The target is the sulfur carrier subunit of a bacterial molybdopterin synthase: MGILIEIPSALKQYVNNQDEVEVDGSSVEEALDSLCTQFTELKPNLFDENGIVRNFINVYLNDDDIRYADGMNSAVKDGDSIQIVPSVAGGSVYS

The starting design is an 82-residue minibinder: MTLLEQALLRIDNAYNRIYPKLSTDAKKAEATKARGRLRRWMKRSYHLAFAKDDTPEKQRGFMDFFEEEFADFVRNAEALIN

In silico complex, binder last:
């Protein structure tokens, strides 16, 4: 019943230590916006000041990297899962 | 053995140690789901990091991410043990 978003451990502190958060939405963008509306301290970890997803954050919809689909506009349906995958580039996963 | 193979082996070794100690099917299901989630994270992170080249800096970043996620996995799974 909804979209399941899997949260990396470094970000769990911003979502009440949940491993997964269920949200509503019809696209990846809407699902992530809903997540950040529920957990406002998470937003700067995923999005820059202009509301653009940070370039070291990768998003998978089920088995697919959304960069090879419709990106943030990728359609989602109940039962889908989104996994947030930080890029690694030496040192901290976040800047 | 690749850094990915090492990470996956460590996840499965911890899982295999903890799983038999869990008292309910619900706790077992939770641990199994967490294992799958962590394994997917490591596979995806590995492919993203090393698709073009392999550097000591990328290796350190991958292992740092793994150690953080793995420590959280073990802590949460062991907390399910009564």
């Amino acid at each position: 019943m909804g979209i399941l978003i899997e949260i990396p451990s470094a970000l769990k502190q911003y979502v009440n230590n949940q491993d997964e958060v269920e949200v509503d939405g019809s696209s990846v963008e809407e699902a992530l916006d809903s997540l950040c509306t529920q957990f406002t301290e998470l937003k700067p970890n995923l999005f820059d000041e202009n509301g653009i997803v940070r370039n070291f954050i990768n998003v998978y919809l089920n088995d697919d990297d959304i960069r090879y689909a419709d990106g943030m506009n990728s359609a989602v349906k109940d039962g889908d899962s989104i996994q947030i995958v930080p890029s690694v580039a030496g040192g901290s996963v976040y800047s | 053995m690749t850094l990915l193979e090492q990470a996956l082996l460590r996840i499965d070794n911890a899982y295999n140690r903890i799983y038999p100690k869990l008292s309910t099917d619900a706790k077992k299901a939770e641990a199994t789901k967490a294992r799958g989630r962590l394994r997917r994270w490591m596979k995806r992170s590995y492919h993203l990091a090393f698709a073009k080249d392999d550097t000591p800096e990328k290796q350190r970043g991958f292992m740092d991410f793994f150690e953080e996620e793995f420590a959280d996995f073990v802590r949460n799974a062991e907390a399910l043990i009564n």

The site on the target combines an acidic patch (Glu6, Asp19, Glu20) with a more hydrophobic stretch (Pro8, Tyr60, Val85, Pro86, Val88) and a short helix bearing Ser9, Ala10 and Lys12. The binder meets it with its second and third helices. All structures here are computed, and each change in binding is a model's judgment of the interface, with nothing measured. Every edit is made to the binder, and each variant is compared with the best design so far, called the working design.

Is arginine 40 to tyrosine, which gives up a salt bridge to the target's Glu6, a neutral change for predicted binding?

No, it is predicted to be highly detrimental, and the edit is dropped. The variant cannot be placed reliably on the target, so its contacts are unknown. Uncharged tyrosine probably cannot replace arginine's attraction to the acidic patch.

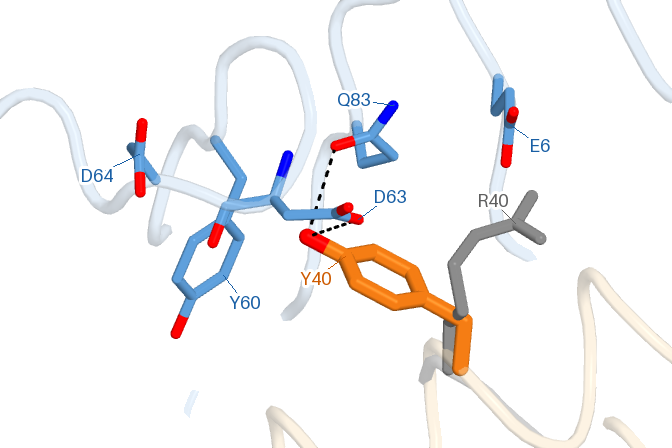
Arginine 40 to tyrosine, with the old side chain gray, the new one orange, and target residues including Glu6, Tyr60 and Gln83 blue. Here and below, any dashes link polar atoms that lie close in one sampled model; a bond that most other predictions lack is treated as absent in the text.

Does glutamate 68 to isoleucine, at a position resting against the target's Ala10, sacrifice binding strength?

Yes, predicted strength falls, and Glu68 stays. No dependable complex emerges. Isoleucine might seem a fair match for alanine, but this spot may prefer a polar side chain, or one better suited to a helix.

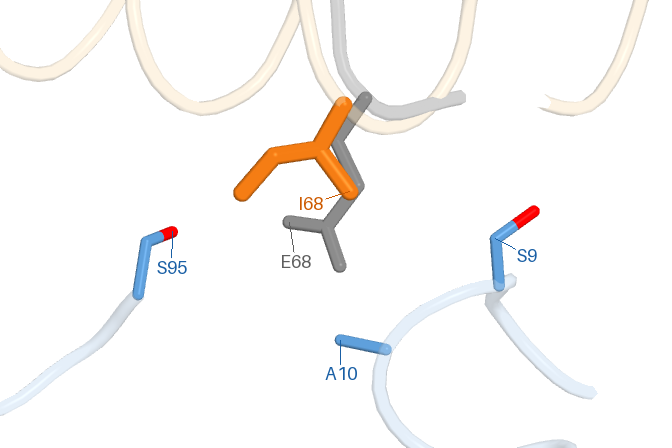
Glutamate 68 to isoleucine, near the target's Ser9 and Ala10.

Is binding diminished by glutamate 69 to leucine, where the glutamate lies against the target's Pro8 and Ser9 and hydrogen bonds to the Ser9 backbone?

Yes, modelled binding is greatly diminished, and the edit is set aside. The bound arrangement becomes uncertain. Leucine's side chain cannot accept a hydrogen bond, so an anchor at the start of the target's helix is probably lost.

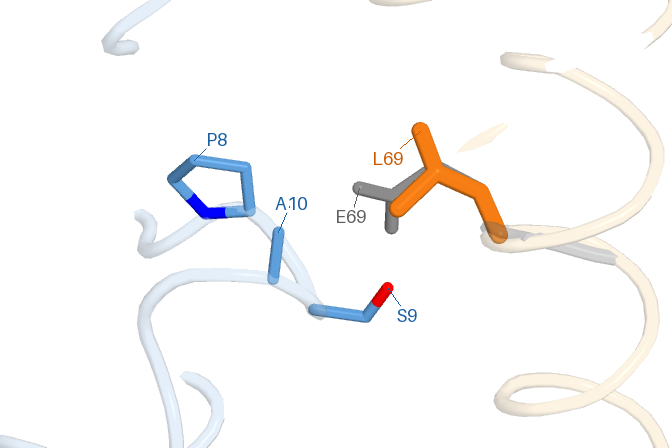
Glutamate 69 to leucine, overlaid on the working design's pose beside the target's Pro8, Ser9 and Ala10.

Do lysine 33 to glutamine and glutamate 69 to methionine give the target a stronger partner, when the lysine pairs with its Glu20 and the glutamate holds its Pro8 and Ser9?

No, the predicted partner is far weaker, and neither edit is kept. There is no trustworthy structure to inspect. Methionine lacks the glutamate's carboxylate and glutamine lacks the lysine's charge, so either edit could be responsible.

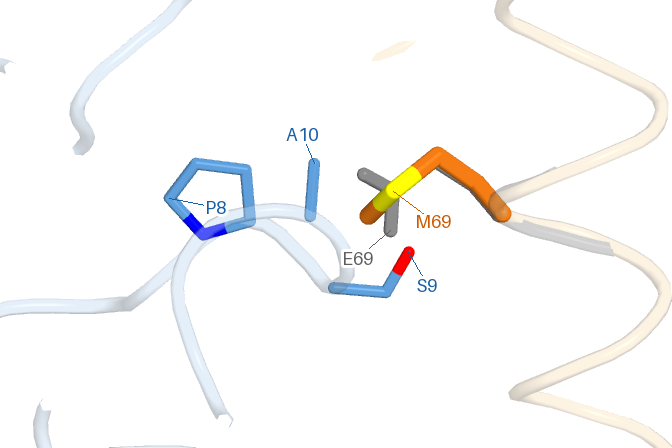
Glutamate 69 to methionine, overlaid on the working design's pose beside the target's Pro8, Ser9 and Ala10.

The binder's Arg37 touches the target's Glu6 and forms salt bridges with Asp19 and Glu20. Its Trp41 lies against the target's Glu6, Ile7, Pro8, Gln83 and Val85 and hydrogen bonds to the Ile84 backbone. Might a variant with arginine 37 to tyrosine and tryptophan 41 to asparagine bind more poorly?

Yes, much poorer binding is expected, and both edits are discarded. The binder finds no convincing position. A positive charge and a broad nonpolar surface vanish together, and their effects cannot be separated here.

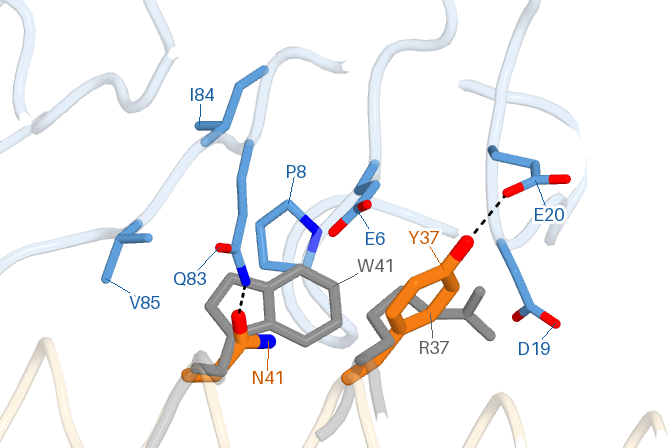
Arginine 37 to tyrosine and tryptophan 41 to asparagine, with the target's Glu6, Asp19, Glu20 and Val85.

Does glutamate 68 to glutamine, at the contact with the target's Ala10, gain or lose affinity?

Neither; computed affinity is about the same, and the working design keeps Glu68. Glutamine still rests on the target's Ala10. Together with the isoleucine result, this suggests that polarity or shape matters here more than charge.

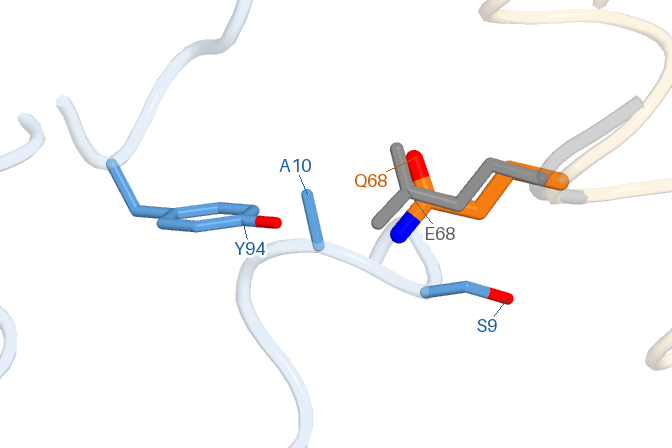
Glutamate 68 to glutamine, with the target's Ser9, Ala10 and Tyr94.

Is it neutral to combine glycine 36 to aspartate, at a position with no regular target contact, with arginine 37 to methionine, at the bridge to the target's Asp19 and Glu20?

No, the pair is predicted to be detrimental and is not carried forward. The new contacts are uncertain. Methionine cannot form salt bridges, and the added aspartate may repel the acidic patch, though neither effect is isolated.

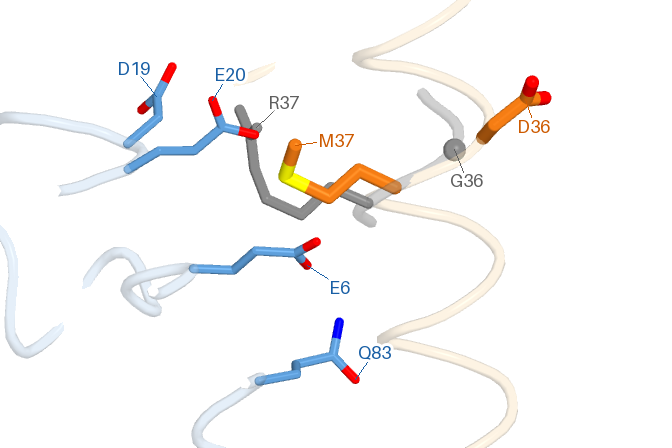
Glycine 36 to aspartate and arginine 37 to methionine, with the target's Glu6, Asp19 and Glu20.

Does leucine 48 to tryptophan, replacing a side chain nestled against the target's Asn58 and Val85, sacrifice binding strength?

Yes, strength is sacrificed in the prediction, so Leu48 remains. The model settles on no clear complex. Both residues are hydrophobic, which suggests that the rigid indole ring is too bulky for this spot.

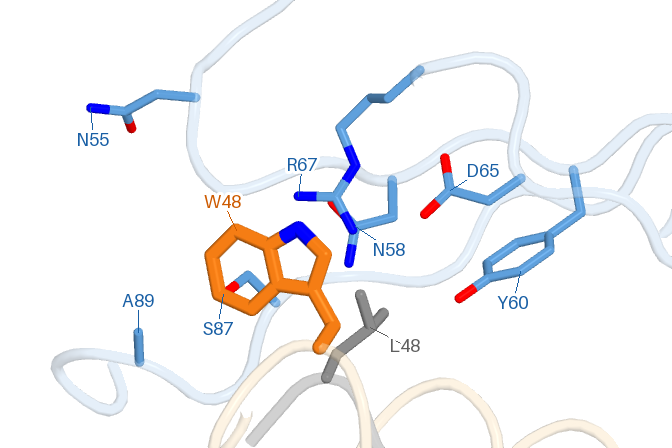
Leucine 48 to tryptophan, among the target's Asn58, Tyr60 and Arg67.

Is binding diminished by arginine 37 to tyrosine alone, which removes the charge facing the target's Glu6, Asp19 and Glu20?

Yes, predicted binding drops sharply, and the edit is rejected. Again the binder's placement is unreliable, probably because the salt bridges are gone. Since this edit suffices for a large loss, its earlier pairing says little about asparagine at binder position 41.

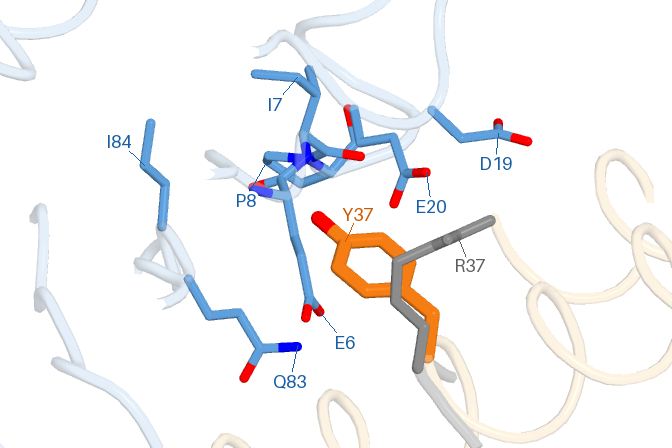
Arginine 37 to tyrosine, with the target's Glu6, Asp19, Glu20 and Gln83.

Could arginine 37 to lysine, which keeps a positive charge at the bridge to the target's Asp19 and Glu20, make the binder a stronger partner?

No, it is modelled as a weaker one, and Arg37 stays. No reliable contacts can be read, though the loss is smaller than with tyrosine. Charge alone seems insufficient: arginine's longer reach and forked guanidinium group may let it engage neighboring carboxylates at once.

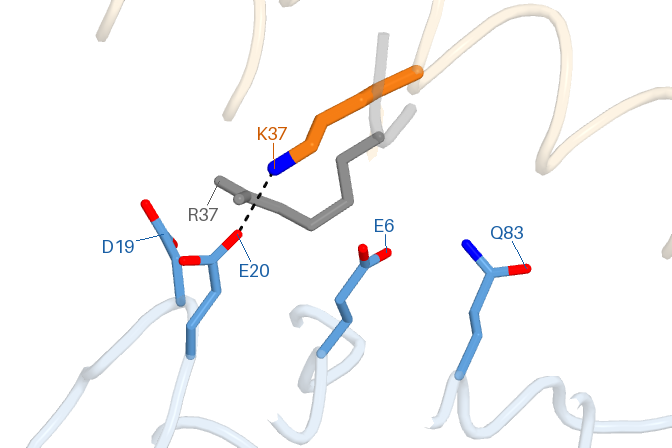
Arginine 37 to lysine, with the target's Glu6, Asp19 and Glu20.

Might poorer binding follow from glutamate 57 to leucine with asparagine 76 to arginine, when the glutamate has no lasting contact and the asparagine only grazes the target's Lys12 and Asp19?

No; this variant is expected to bind far better, and it becomes the working design. Leu57 meets the target's Gly90. Arg76 forms a salt bridge with the target's Asp19 and hydrogen bonds to its Asn17 backbone, despite lying near its positive Lys12. Meanwhile the binder's Arg44 loses its salt bridge to the target's Asp63 and its packing against Gln83. A firmer hold on the acidic patch plausibly outweighs those losses, but either edit could contribute.

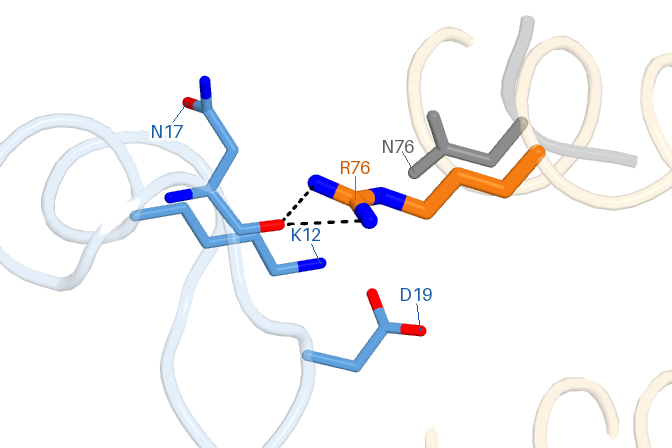
Asparagine 76 to arginine, with the target's Lys12, Asn17 and Asp19.

Does alanine 34 to lysine, at a position making no consistent contact with the target, gain or lose affinity?

It gains predicted affinity and joins the working design. Lys34 forms a salt bridge with the target's Asp19. The binder's Arg37 stops packing against that residue but adds a salt bridge to the target's Glu6, while the binder's Glu68 picks up the target's Ser9. The acidic patch apparently has room for more positive charge.

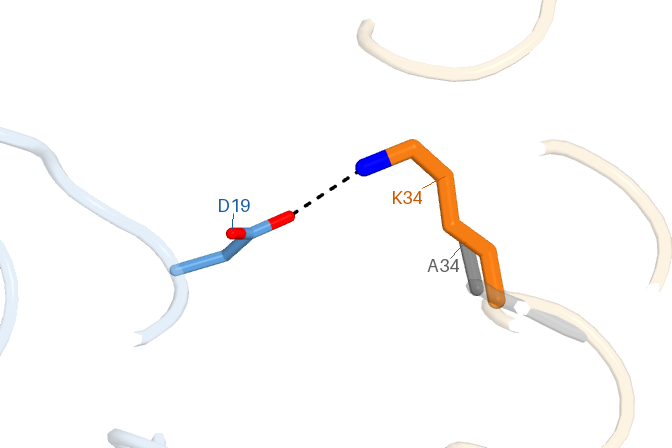
Alanine 34 to lysine, beside the target's Asp19.

Is tryptophan 41 to valine with phenylalanine 62 to valine neutral, given that the tryptophan spans the target's strands around Glu6 and Val85 and the phenylalanine just brushes its Val88?

No, it is computed to be very detrimental, and both edits are dropped. Val62 does settle against the target's Val88, but Val41 hardly reaches its Val85. The binder's Arg44 regains the target's Asp63, while Arg37 loses a backbone hydrogen bond to the target's Gln83 and Glu68 leaves the target's helix. Valine may be too short at position 41, although the other edit could share the blame.

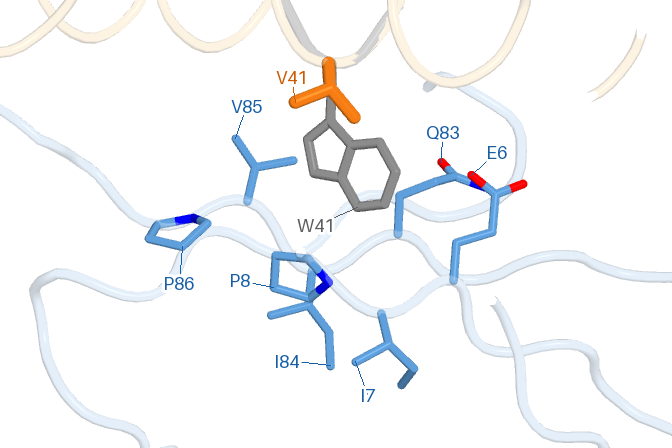
Tryptophan 41 to valine, with the target's Pro8, Gln83 and Val85.

Does lysine 52 to methionine, in a binder loop with no sustained target contact, sacrifice binding strength?

No, predicted strength is roughly preserved, and the working design is unchanged. Methionine does not engage the target either, which probably explains the result. A new contact between the binder's Lys58 and the target's Ala89 brings no evident benefit.

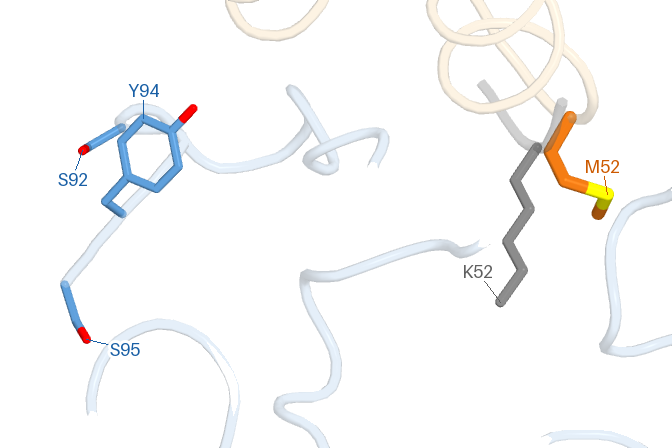
Lysine 52 to methionine, with the target's Ser92, Tyr94 and Ser95.

Is binding diminished by lysine 34 to asparagine with alanine 49 to leucine, where the lysine pairs with the target's Asp19 and the alanine skims its Val88?

Yes, modelled binding is severely diminished, and neither edit survives. The complex is too uncertain to interpret. Losing the salt bridge probably costs something, but earlier designs dock without it, so crowding by the larger Leu49 may also matter.

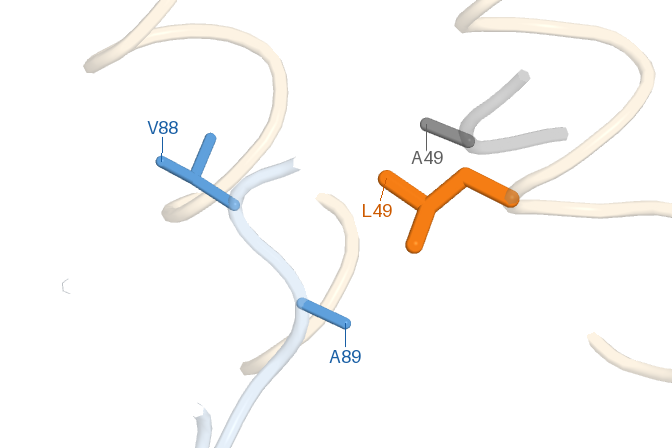
Alanine 49 to leucine, near the target's Val88 and Ala89.

Do tryptophan 41 to tyrosine and alanine 49 to valine give the target a stronger partner, when the tryptophan covers its strands and bonds to its Ile84 backbone, and the alanine scarcely meets its Val88?

No, a much weaker one is predicted, and the working design stands. Tyr41 hydrogen bonds to the backbone of the target's Glu6 and Ile84 and lies against Pro8, Gln83, Ile84 and Val85, while Val49 meets the target's Val88. The binder's Arg37 and Glu68 lose their respective links to the target's Gln83 and Ser9, but the contacts do not explain so large a fall.

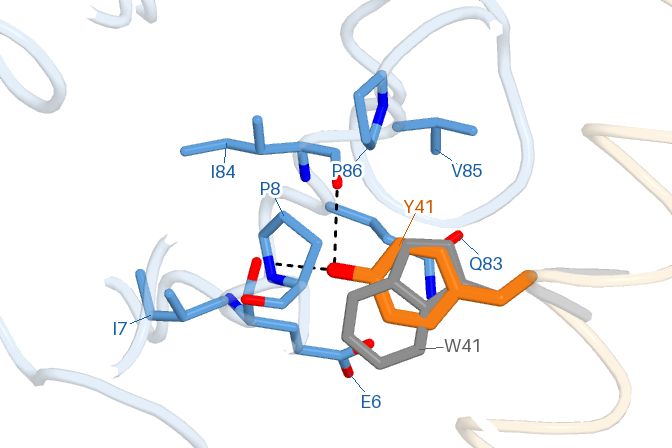
Tryptophan 41 to tyrosine, with the target's Glu6, Pro8, Ile84 and Val85.

The binder's Arg44 lies along the target's Tyr60 and Val85 and hydrogen bonds to Gln83 and the Asn62 backbone, while its own Phe62 lightly touches the target's Val88. Might a variant with arginine 44 to lysine and phenylalanine 62 to methionine bind more poorly?

Yes, far poorer binding is expected, and both edits are left behind. No credible bound structure results. Lysine may be unable to reproduce arginine's flat packing surface and spread of hydrogen bonds, though the methionine's share is unknown.

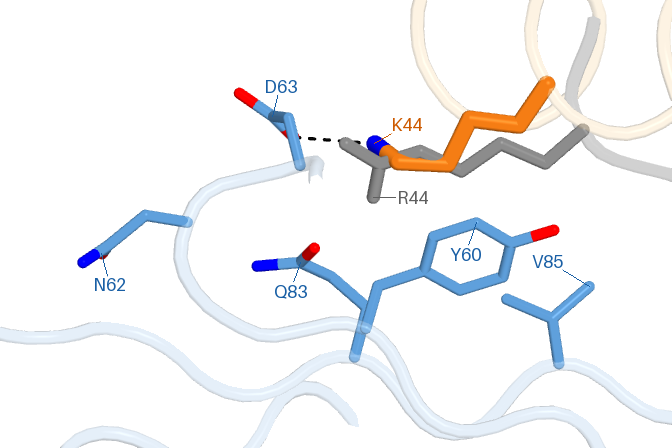
Arginine 44 to lysine, among the target's Tyr60, Asn62, Gln83 and Val85.

Does tryptophan 41 to leucine gain or lose affinity, given the tryptophan's contacts with the target's Glu6, Ile7, Pro8, Gln83, Ile84 and Val85?

It gains computed affinity and is taken into the working design. Leu41 touches only the target's Gln83 and Val85, with no hydrogen bond. The binder's Arg37 packs against the target's Asp19 again and gives up its bridge to Glu6, while the binder's Glu68 leaves the target's Ser9 and Ala10. These contacts do not readily explain a gain. Leucine may fit more comfortably than an aromatic ring while reaching farther than valine.

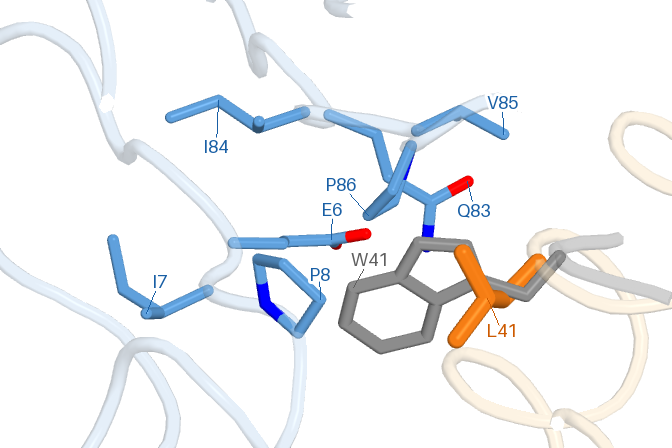
Tryptophan 41 to leucine, with the target's Pro8, Gln83 and Val85.

The best design overall carries alanine 34 to lysine, tryptophan 41 to leucine, glutamate 57 to leucine and asparagine 76 to arginine. Its interface is modelled with confidence, and it is predicted to bind far better than the starting design.

Its sequence is: MTLLEQALLRIDNAYNRIYPKLSTDAKKAEATKKRGRLRRLMKRSYHLAFAKDDTPLKQRGFMDFFEEEFADFVRRAEALIN

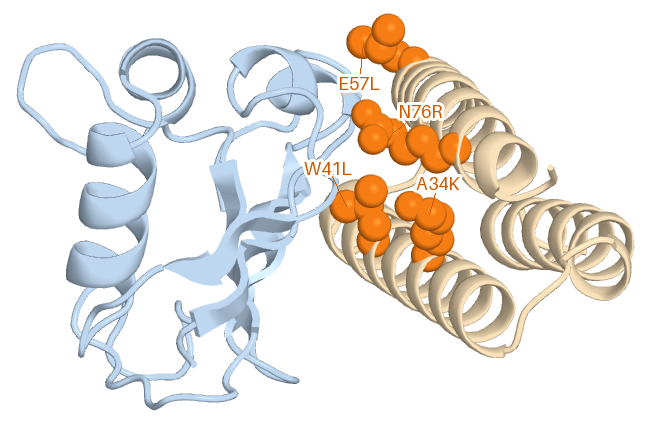
The whole final complex, with the target pale blue, the binder pale orange, and side chains that differ from the start as orange spheres.

What does this target want from a binder?

The predictions favor long, positive side chains facing the acidic patch. The binder's Lys33, Lys34, Arg37, Arg40 and Arg76 form salt bridges across the target's Glu6, Asp19 and Glu20, and at position 37 even lysine falls short of arginine. Arg76 arrives together with Leu57, so its separate worth is unknown, though only the arginine keeps steady contacts in the final complex.

Over the hydrophobic stretch, they favor medium-sized nonpolar residues, with leucine preferred to tryptophan at binder positions 41 and 48. The binder's Arg44 adds packing and hydrogen bonds there, and its Phe65, never edited, covers the target's Pro86 and Val88. At the target's helix, the binder's Glu69 appears valuable as a hydrogen bond acceptor, and its Asp72, also unedited, pairs with the target's Lys12. Binder position 68 tolerates glutamine, and position 52 tolerates methionine.

The predictions argue against removing positive charge opposite the acidic patch, putting hydrophobic residues at binder positions 68 and 69, and choosing a larger side chain simply because it touches more of the target. Enlarging the binder's Ala49 or replacing its Phe62 also calls for caution, although those edits appear only alongside others.